Interviewer: An asparagine in a target loop meets a loop, a helix and a strand of this 89-residue minibinder. The target is a TNase-like domain-containing protein from Weeksellaceae, possibly just one domain of it.

The target sequence is: MRQPLFIIFFILFSSLKINAQVSGKFYSIKRVSDGDTVVIQDESDNQYKIRFIGIDAPESRNVGNRKQVQVFGSEAKTHLKKLLFNKKIRLEFDVQKIDRYGRTLAYVYLENGVFLNQYLLAKGYARIATFPPNIKYVEDFRKLEEKARRNKLGMWMYY

The starting binder is: MKKKFKKLEVVIFNVTGPKLTEEEKEKLGRELAKEVAKEFRKEYGLYEKSEYEVEFEIVEADELAIEYFLANQPGGELTFYRVTFYRKK

A model of the two together, with the target as the first chain:
């Protein structure tokens, strides 16, 4: 976020809170793979699998014998599908941009500025999953998960 | 459709606080647009006013955004500004 944008508004509009997001490219959603993973498409029809940094949603389906369907997994996936319906997203990267599986690692925002990684934690649709060096928001994420867990939101009704 | 402008940057401002009049919202929008132009004309090396343009629009917030940004501000108002910076060439 660019610091000068905050300074302008102290004098005339001091009672306002102003958050600025410089949008990069917005991508269309090709499909939602799980509650923390989507496939996007760029202007050249290239597809990229995006893994949301810092969160882990319950698994919505079996993937071999190593990933089992978890309670609330279908609900988490369905909720993300509804949130992203007819929406585009913007990506923010941390230090590591690609994982060992070739997935793009990103923080995900809607065009309206909603930070999806935070929103999903706050509502109990995902738990925190921290993998250094991608730790930009780890303290904020920890606080959000802690509150969602205390309030038994979403998946925390079961876990 | 012919492109007279190339969109270079879009900035979304999420403004929360006391309710503003429509005149106040327009004034804020103009100030946000000025700051966006000031920042990005330097970044893209566009020093002549004929080389760039900036526009703003007030965008309706959907229910998700209202819930998200006003969660801790009962009685507040959320206003979105979309400010677009263009190169004219």
């Amino acid at each position: 976020m660019r610091q000068p944008l905050f300074i302008i508004f102290f004098i005339l509009f001091s009672s306002l809170k102003i958050n600025a997001q410089v949008s990069g490219k917005f991508y269309s959603i090709k499909r939602v793979s799980d509650g923390d993973t989507v496939v996007i498409q760029d202007e050249s029809d290239n597809q990229y699998k995006i893994r949301f940094i810092g969160i882990d949603a319950p698994e919505s389906r079996n993937v071999g014998n190593r990933k089992q369907v978890q309670v609330f997994g279908s609900e988490a996936k369905t909720h993300l599908k509804k949130l992203l319906f007819n929406k585009k997203i913007r990506l923010e990267f941390d230090v590591q941009k690609i994982d060992r599986y070739g997935r793009t690692l990103a923080y995900v925002y809607l065009e309206n500025g909603v930070f999806l990684n935070q929103y999903l934690l706050a509502k109990g649709y995902a738990r925190i999953a921290t993998f250094p060096p991608n730790i930009k928001y780890v303290e904020d994420f920890r606080k959000l998960e802690e509150k969602a867990r205390r309030n038994k939101l979403g998946m925390w009704m079961y876990y | 459709m012919k492109k007279k402008f190339k969109k270079l940057e879009v900035v979304i401002f999420n403004v929360t606080g006391p309710k503003l009049t429509e005149e106040e919202k327009e004034k804020l929008g103009r100030e946000l647009a000025k700051e966006v132009a000031k920042e990005f004309r330097k970044e893209y090396g566009l020093y002549e006013k004929s080389e760039y343009e900036v526009e703003f629009e007030i965008v309706e917030a959907d229910e998700l955004a209202i819930e998200y940004f006003l969660a801790n501000q009962p009685g507040g108002e959320l206003t979105f500004y979309r400010v677009t910076f263009y190169r004219k060439k």

How do they fit together?

Designer: Every structure and binding effect here, however plausible, is computed rather than measured. That asparagine is N112. The binder's first strand pairs with the target's backbone from K17 to S23. Its first helix covers target F9, L12 and F13, and its second lies against target V114 and Y119.

Interviewer: Does I12L improve recognition of the target?

Designer: No, predicted recognition worsens sharply. Binder I12 makes a backbone hydrogen bond with target Q21, while the variant has no reliable placement. Leucine has the same backbone, so that bond doesn't explain the loss.

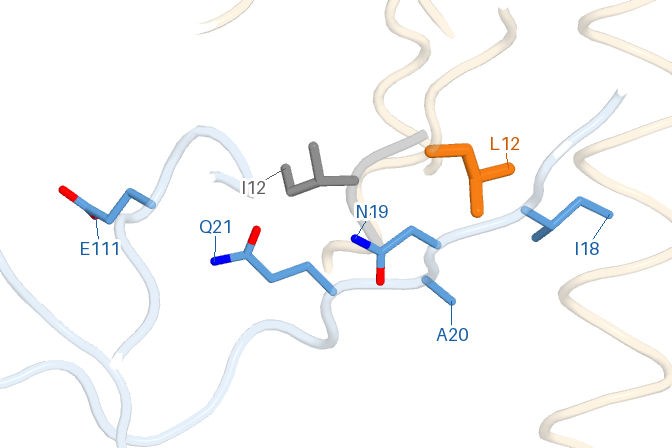
I12L near target I18, N19, A20, Q21 and E111, with the old side chain gray, the new orange and target residues blue. These views use one predicted model apiece and draw its polar contacts as dashes; some don't hold up in repeat predictions, and the text doesn't count them.

Interviewer: Does F80R do anything to binding?

Designer: Yes, it greatly strengthens predicted binding and becomes the current lead. In the third strand, arginine rests against target N112 as phenylalanine does, and may suit that polar loop better. Binder D62 gains packing against N112, binder F69 trades target V114 for N19, and binder E43 loses its salt bridge to target R2.

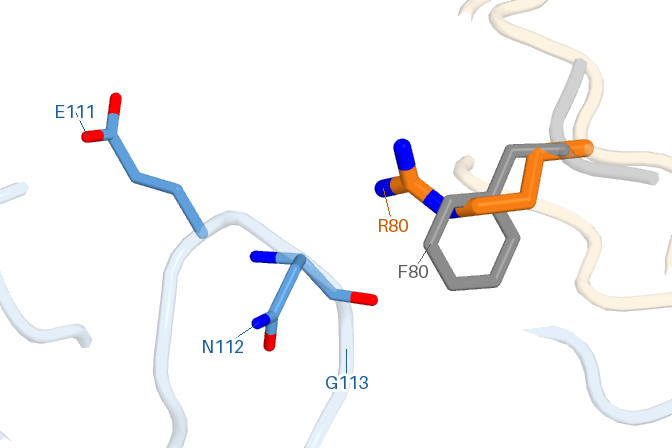
F80R beside target E111, N112 and G113.

Interviewer: Is I12L an improvement when added to this lead?

Designer: Yes, a predicted improvement, and it stays. Leucine keeps the backbone bond to target Q21 and reaches N112, although binder V10 loses packing against target S23. Its benefit apparently depends on binder R80, which touches the same asparagine.

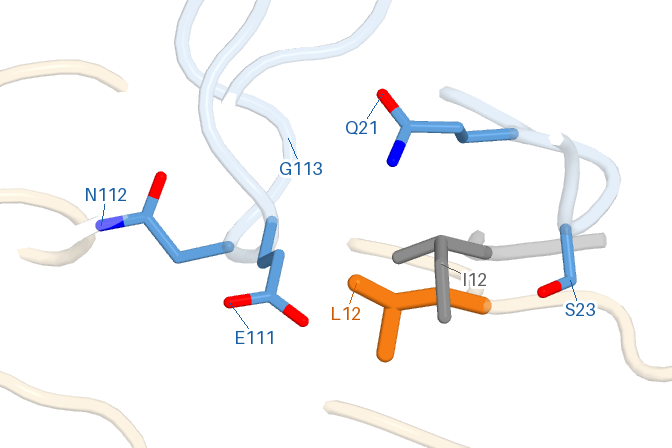
I12L near target Q21, S23 and N112.

Interviewer: Does E35A+Y47K confer better recognition?

Designer: Yes, modelled recognition improves, and both carry forward. In the first helix, alanine gives up glutamate's contact with target F9, while binder loop position 47 has no stable contact either way. Removing a charge beside a hydrophobic ring may help, but neither mutation is tested alone.

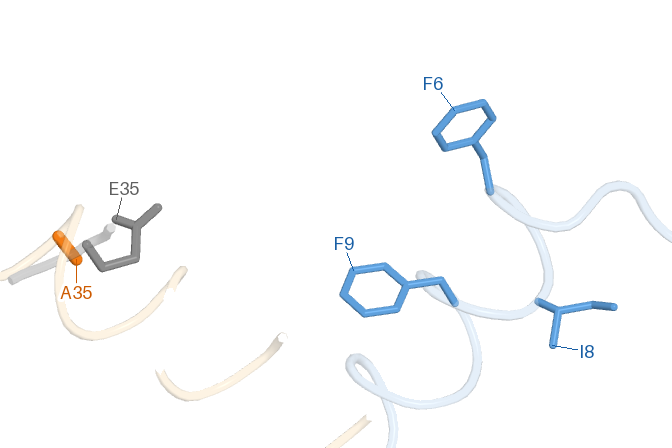
E35A near target F6, I8 and F9.

Interviewer: Does E60P+E67D affect binding at all?

Designer: Yes, it weakens predicted binding severely, leaving no dependable pose. In the lead, loop residue E60 makes no lasting contact, while second-helix E67 forms a salt bridge with target K123. Proline restricts the backbone and aspartate shortens the reach, so either could contribute.

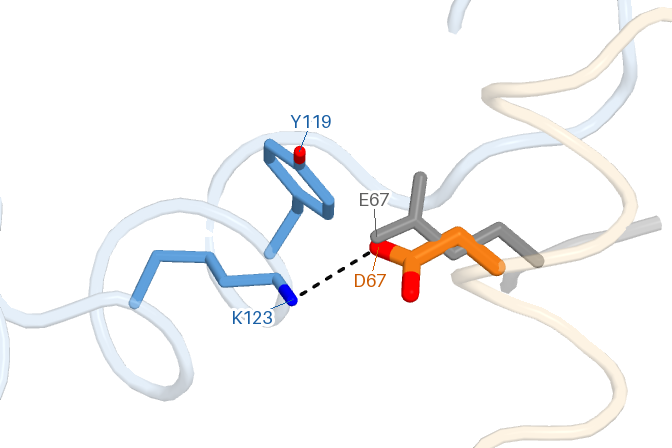
E67D beside target Y119 and K123.

Interviewer: Is E31K+N72L better than the current lead?

Designer: No, it's a predicted step backward. In the first helix, K31 gains contact with target L12, and binder Y68 picks up target F115. But loop residue 72 exchanges a hydrogen bond to target K147 for a glancing touch on L144. That loss may outweigh the gains.

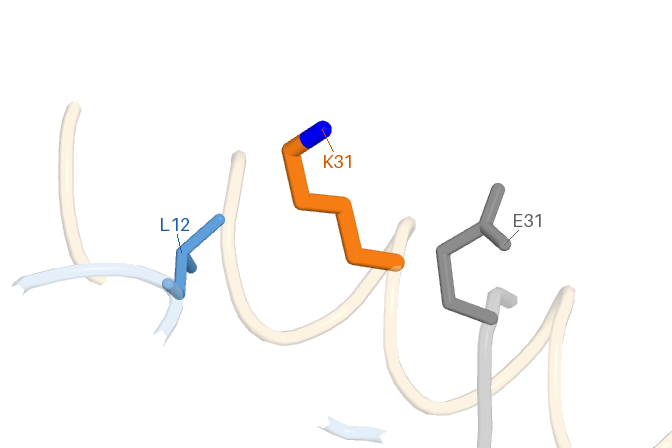
E31K beside target L12.

Interviewer: Does V10M+F13I improve recognition?

Designer: No, computed recognition worsens. In the first strand, methionine keeps the backbone bond to target S23 and packs there. Isoleucine retains target A20 but loses I18, which the larger phenylalanine reaches. Binder N14 also loses its hydrogen bond to the backbone of target N112. Neither mutation can be blamed individually.

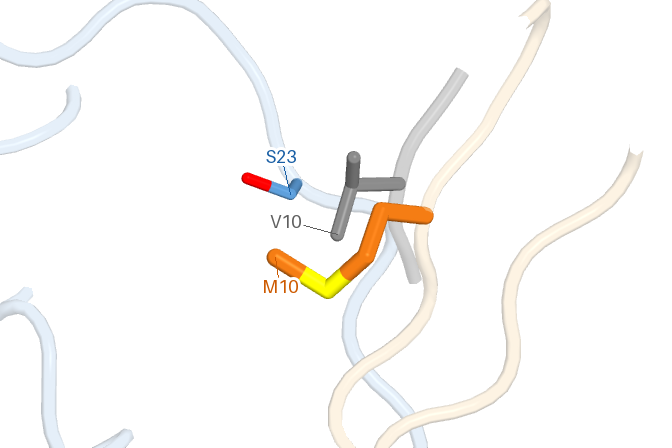
V10M beside target S23.

Interviewer: Does K27D change binding?

Designer: Yes, predicted binding is far weaker. First-helix K27 lies against target F9 and F13, and aspartate holds neither. Lysine's long hydrocarbon stem probably suits those rings better than a short, charged side chain does.

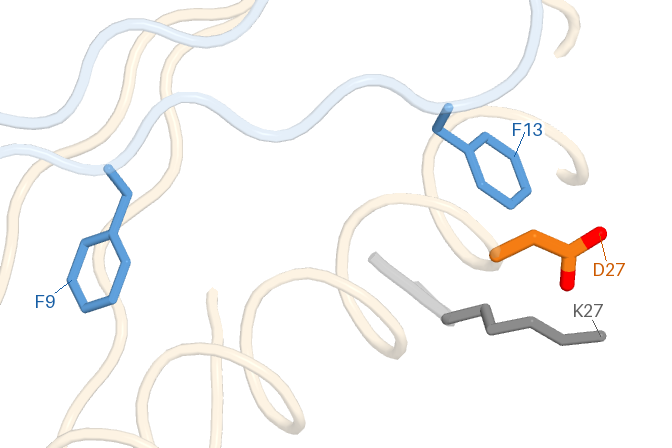
K27D near target F9 and F13.

Interviewer: Is A71M+Q73E an improvement over the current lead?

Designer: Yes, a predicted improvement, so it takes over as lead. Both sit in a binder loop. Methionine reaches target A122, where alanine has no steady contact, while position 73 only grazes target K17 before and after. Binder L32 and Y68 gain target I18 and F115, respectively. Added hydrophobic packing is a plausible reason, though the credit belongs to the pair.

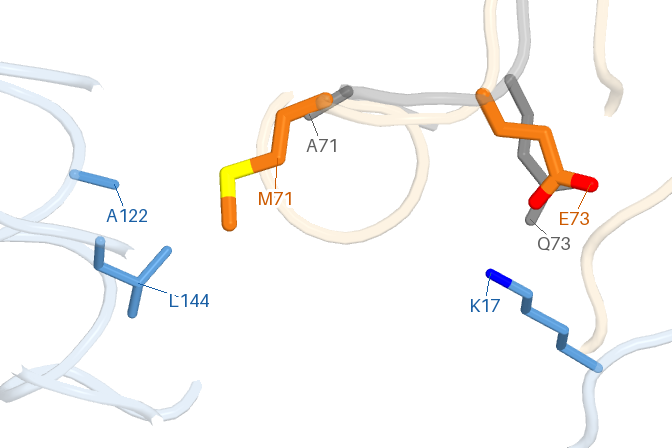
A71M+Q73E with target K17, A122 and L144.

Interviewer: Does K6E confer improved recognition?

Designer: No, predicted recognition is essentially unaffected, and the lead keeps K6. Neither side chain engages the target from this first-strand position, which may be why reversing the charge is tolerated.

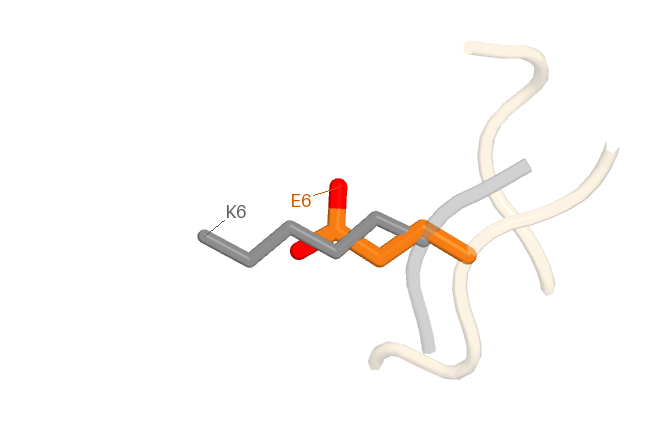
K6E, with no target residue close enough to draw.

Interviewer: Does E9V do anything to binding?

Designer: Not really, it's predicted to be neutral and isn't kept. On the first strand, glutamate brushes target V22, and valine brushes V22 and S23, apparently too lightly to matter.

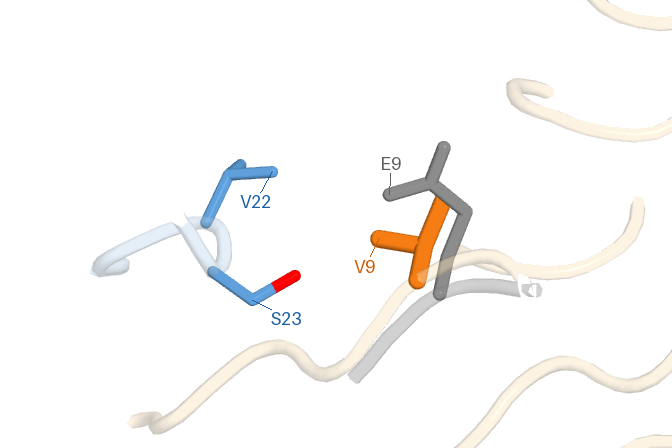
E9V near target V22 and S23.

Interviewer: Is the K7E variant an improvement?

Designer: No, it's a large predicted step backward, with no trustworthy placement on the target. Binder K7, also in the first strand, has no persistent target contact, so the contacts don't explain this.

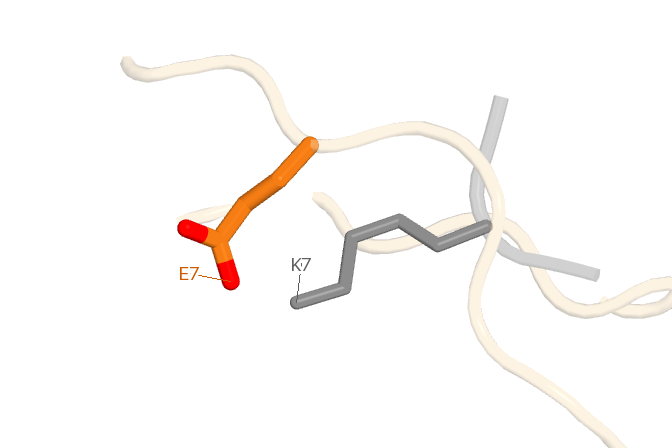
K7E laid onto the earlier design's pose, with no target residue close enough to draw.

Interviewer: Does E67D alone improve recognition?

Designer: No, modelled recognition is about the same, so E67 stays. Aspartate loses packing against target K123 but preserves that salt bridge, along with the hydrogen bond and packing to target Y119. Either acid seems adequate here.

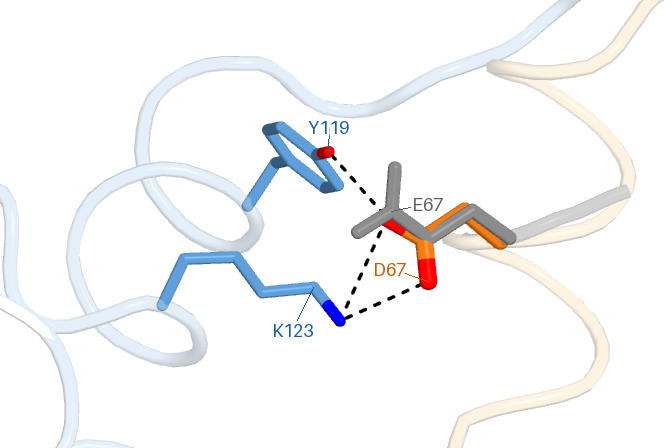
E67D with target Y119 and K123.

Interviewer: Does L12I+A65T affect binding?

Designer: Yes, it greatly weakens predicted binding, and no convincing pose emerges. In the lead, L12 and second-helix A65 both touch target N112. The variant undoes an earlier gain and adds threonine, which may crowd that loop or suit the helix poorly. Their shares can't be separated.

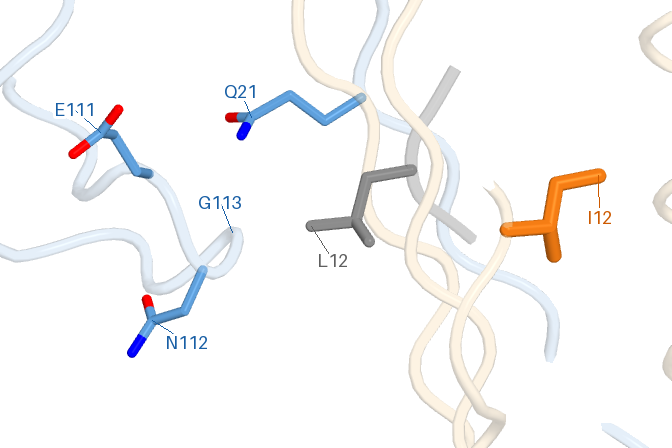
L12I laid onto the earlier design's pose, near target Q21, E111, N112 and G113.

Interviewer: Does Y68L improve on the current lead?

Designer: No, it's a major predicted setback, leaving the binder's placement uncertain. Second-helix Y68 nestles against target V114, F115 and Y119 and hydrogen-bonds to Q118. Leucine lacks both the ring and the hydroxyl, and either could matter.

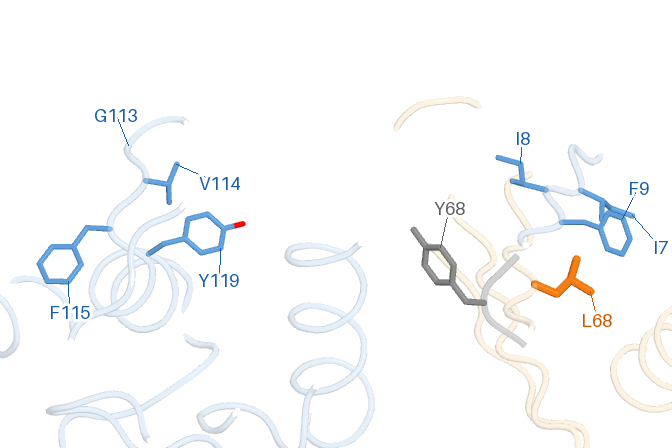
Y68L near target F9, V114, F115 and Y119.

Interviewer: Does E60P+E67D improve recognition on this lead?

Designer: No, predicted recognition is about level, and the pair isn't adopted. P60 makes no stable contact, D67 holds target Y119 and K123, and binder F69 regains target V114. The same pair is damaging before A71M+Q73E, so those loop mutations may make the interface more tolerant.

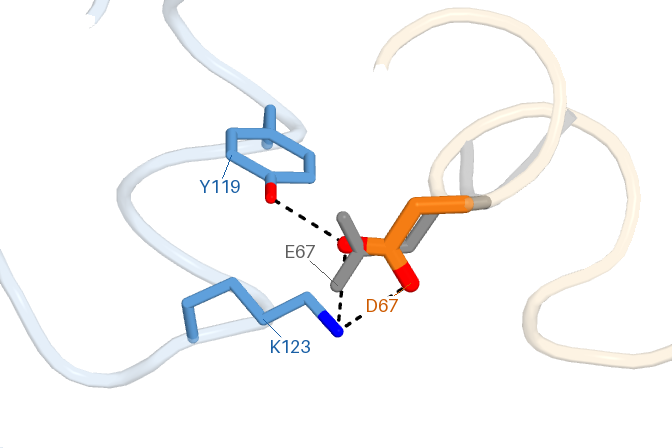
E67D, from E60P+E67D, beside target Y119 and K123.

Interviewer: Which design comes out best overall?

Designer: The one carrying I12L+E35A+Y47K+A71M+Q73E+F80R. Its predicted binding is far better than the starting binder's, and its interface is confidently modelled.

Its sequence is: MKKKFKKLEVVLFNVTGPKLTEEEKEKLGRELAKAVAKEFRKEYGLKEKSEYEVEFEIVEADELAIEYFLMNEPGGELTRYRVTFYRKK

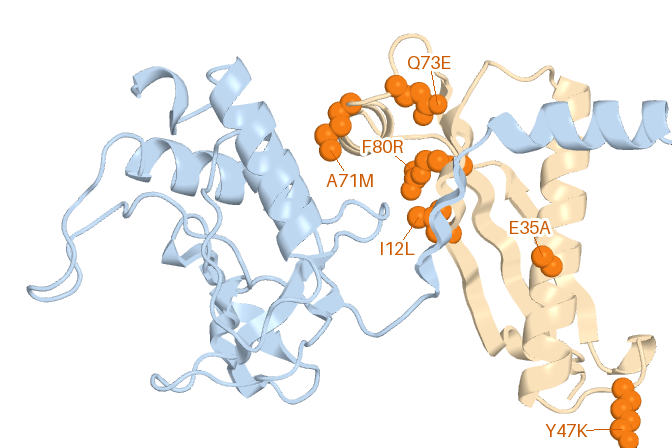
The final complex, with the target pale blue, the binder pale orange and side chains that differ from the start as orange spheres.

Interviewer: What does this target want from a binder?

Designer: The predictions favor a strand whose positions 10, 12, 14 and 16 pair with the backbone of target S23, Q21, N19 and K17. Around target N112, they favor hydrogen bonds from binder N14, D62 and R80, a small A65, and leucine at 12 provided R80 is present.

For packing, they favor binder F13 over target I18 and A20, the long K27 against target F9 and F13, and aromatic Y68 against target V114, F115 and Y119. Nearby, the preferred binder has an acid at 67 for target K123, methionine at 71 for target A122, introduced together with binder E73, and polar N72 for target K147.

They disfavor aspartate at binder position 27, leucine at 68 and, for unclear reasons, glutamate at 7, as well as E31K+N72L, V10M+F13I and L12I+A65T. These preferences depend on context, since the same mutation can fare differently once other positions change.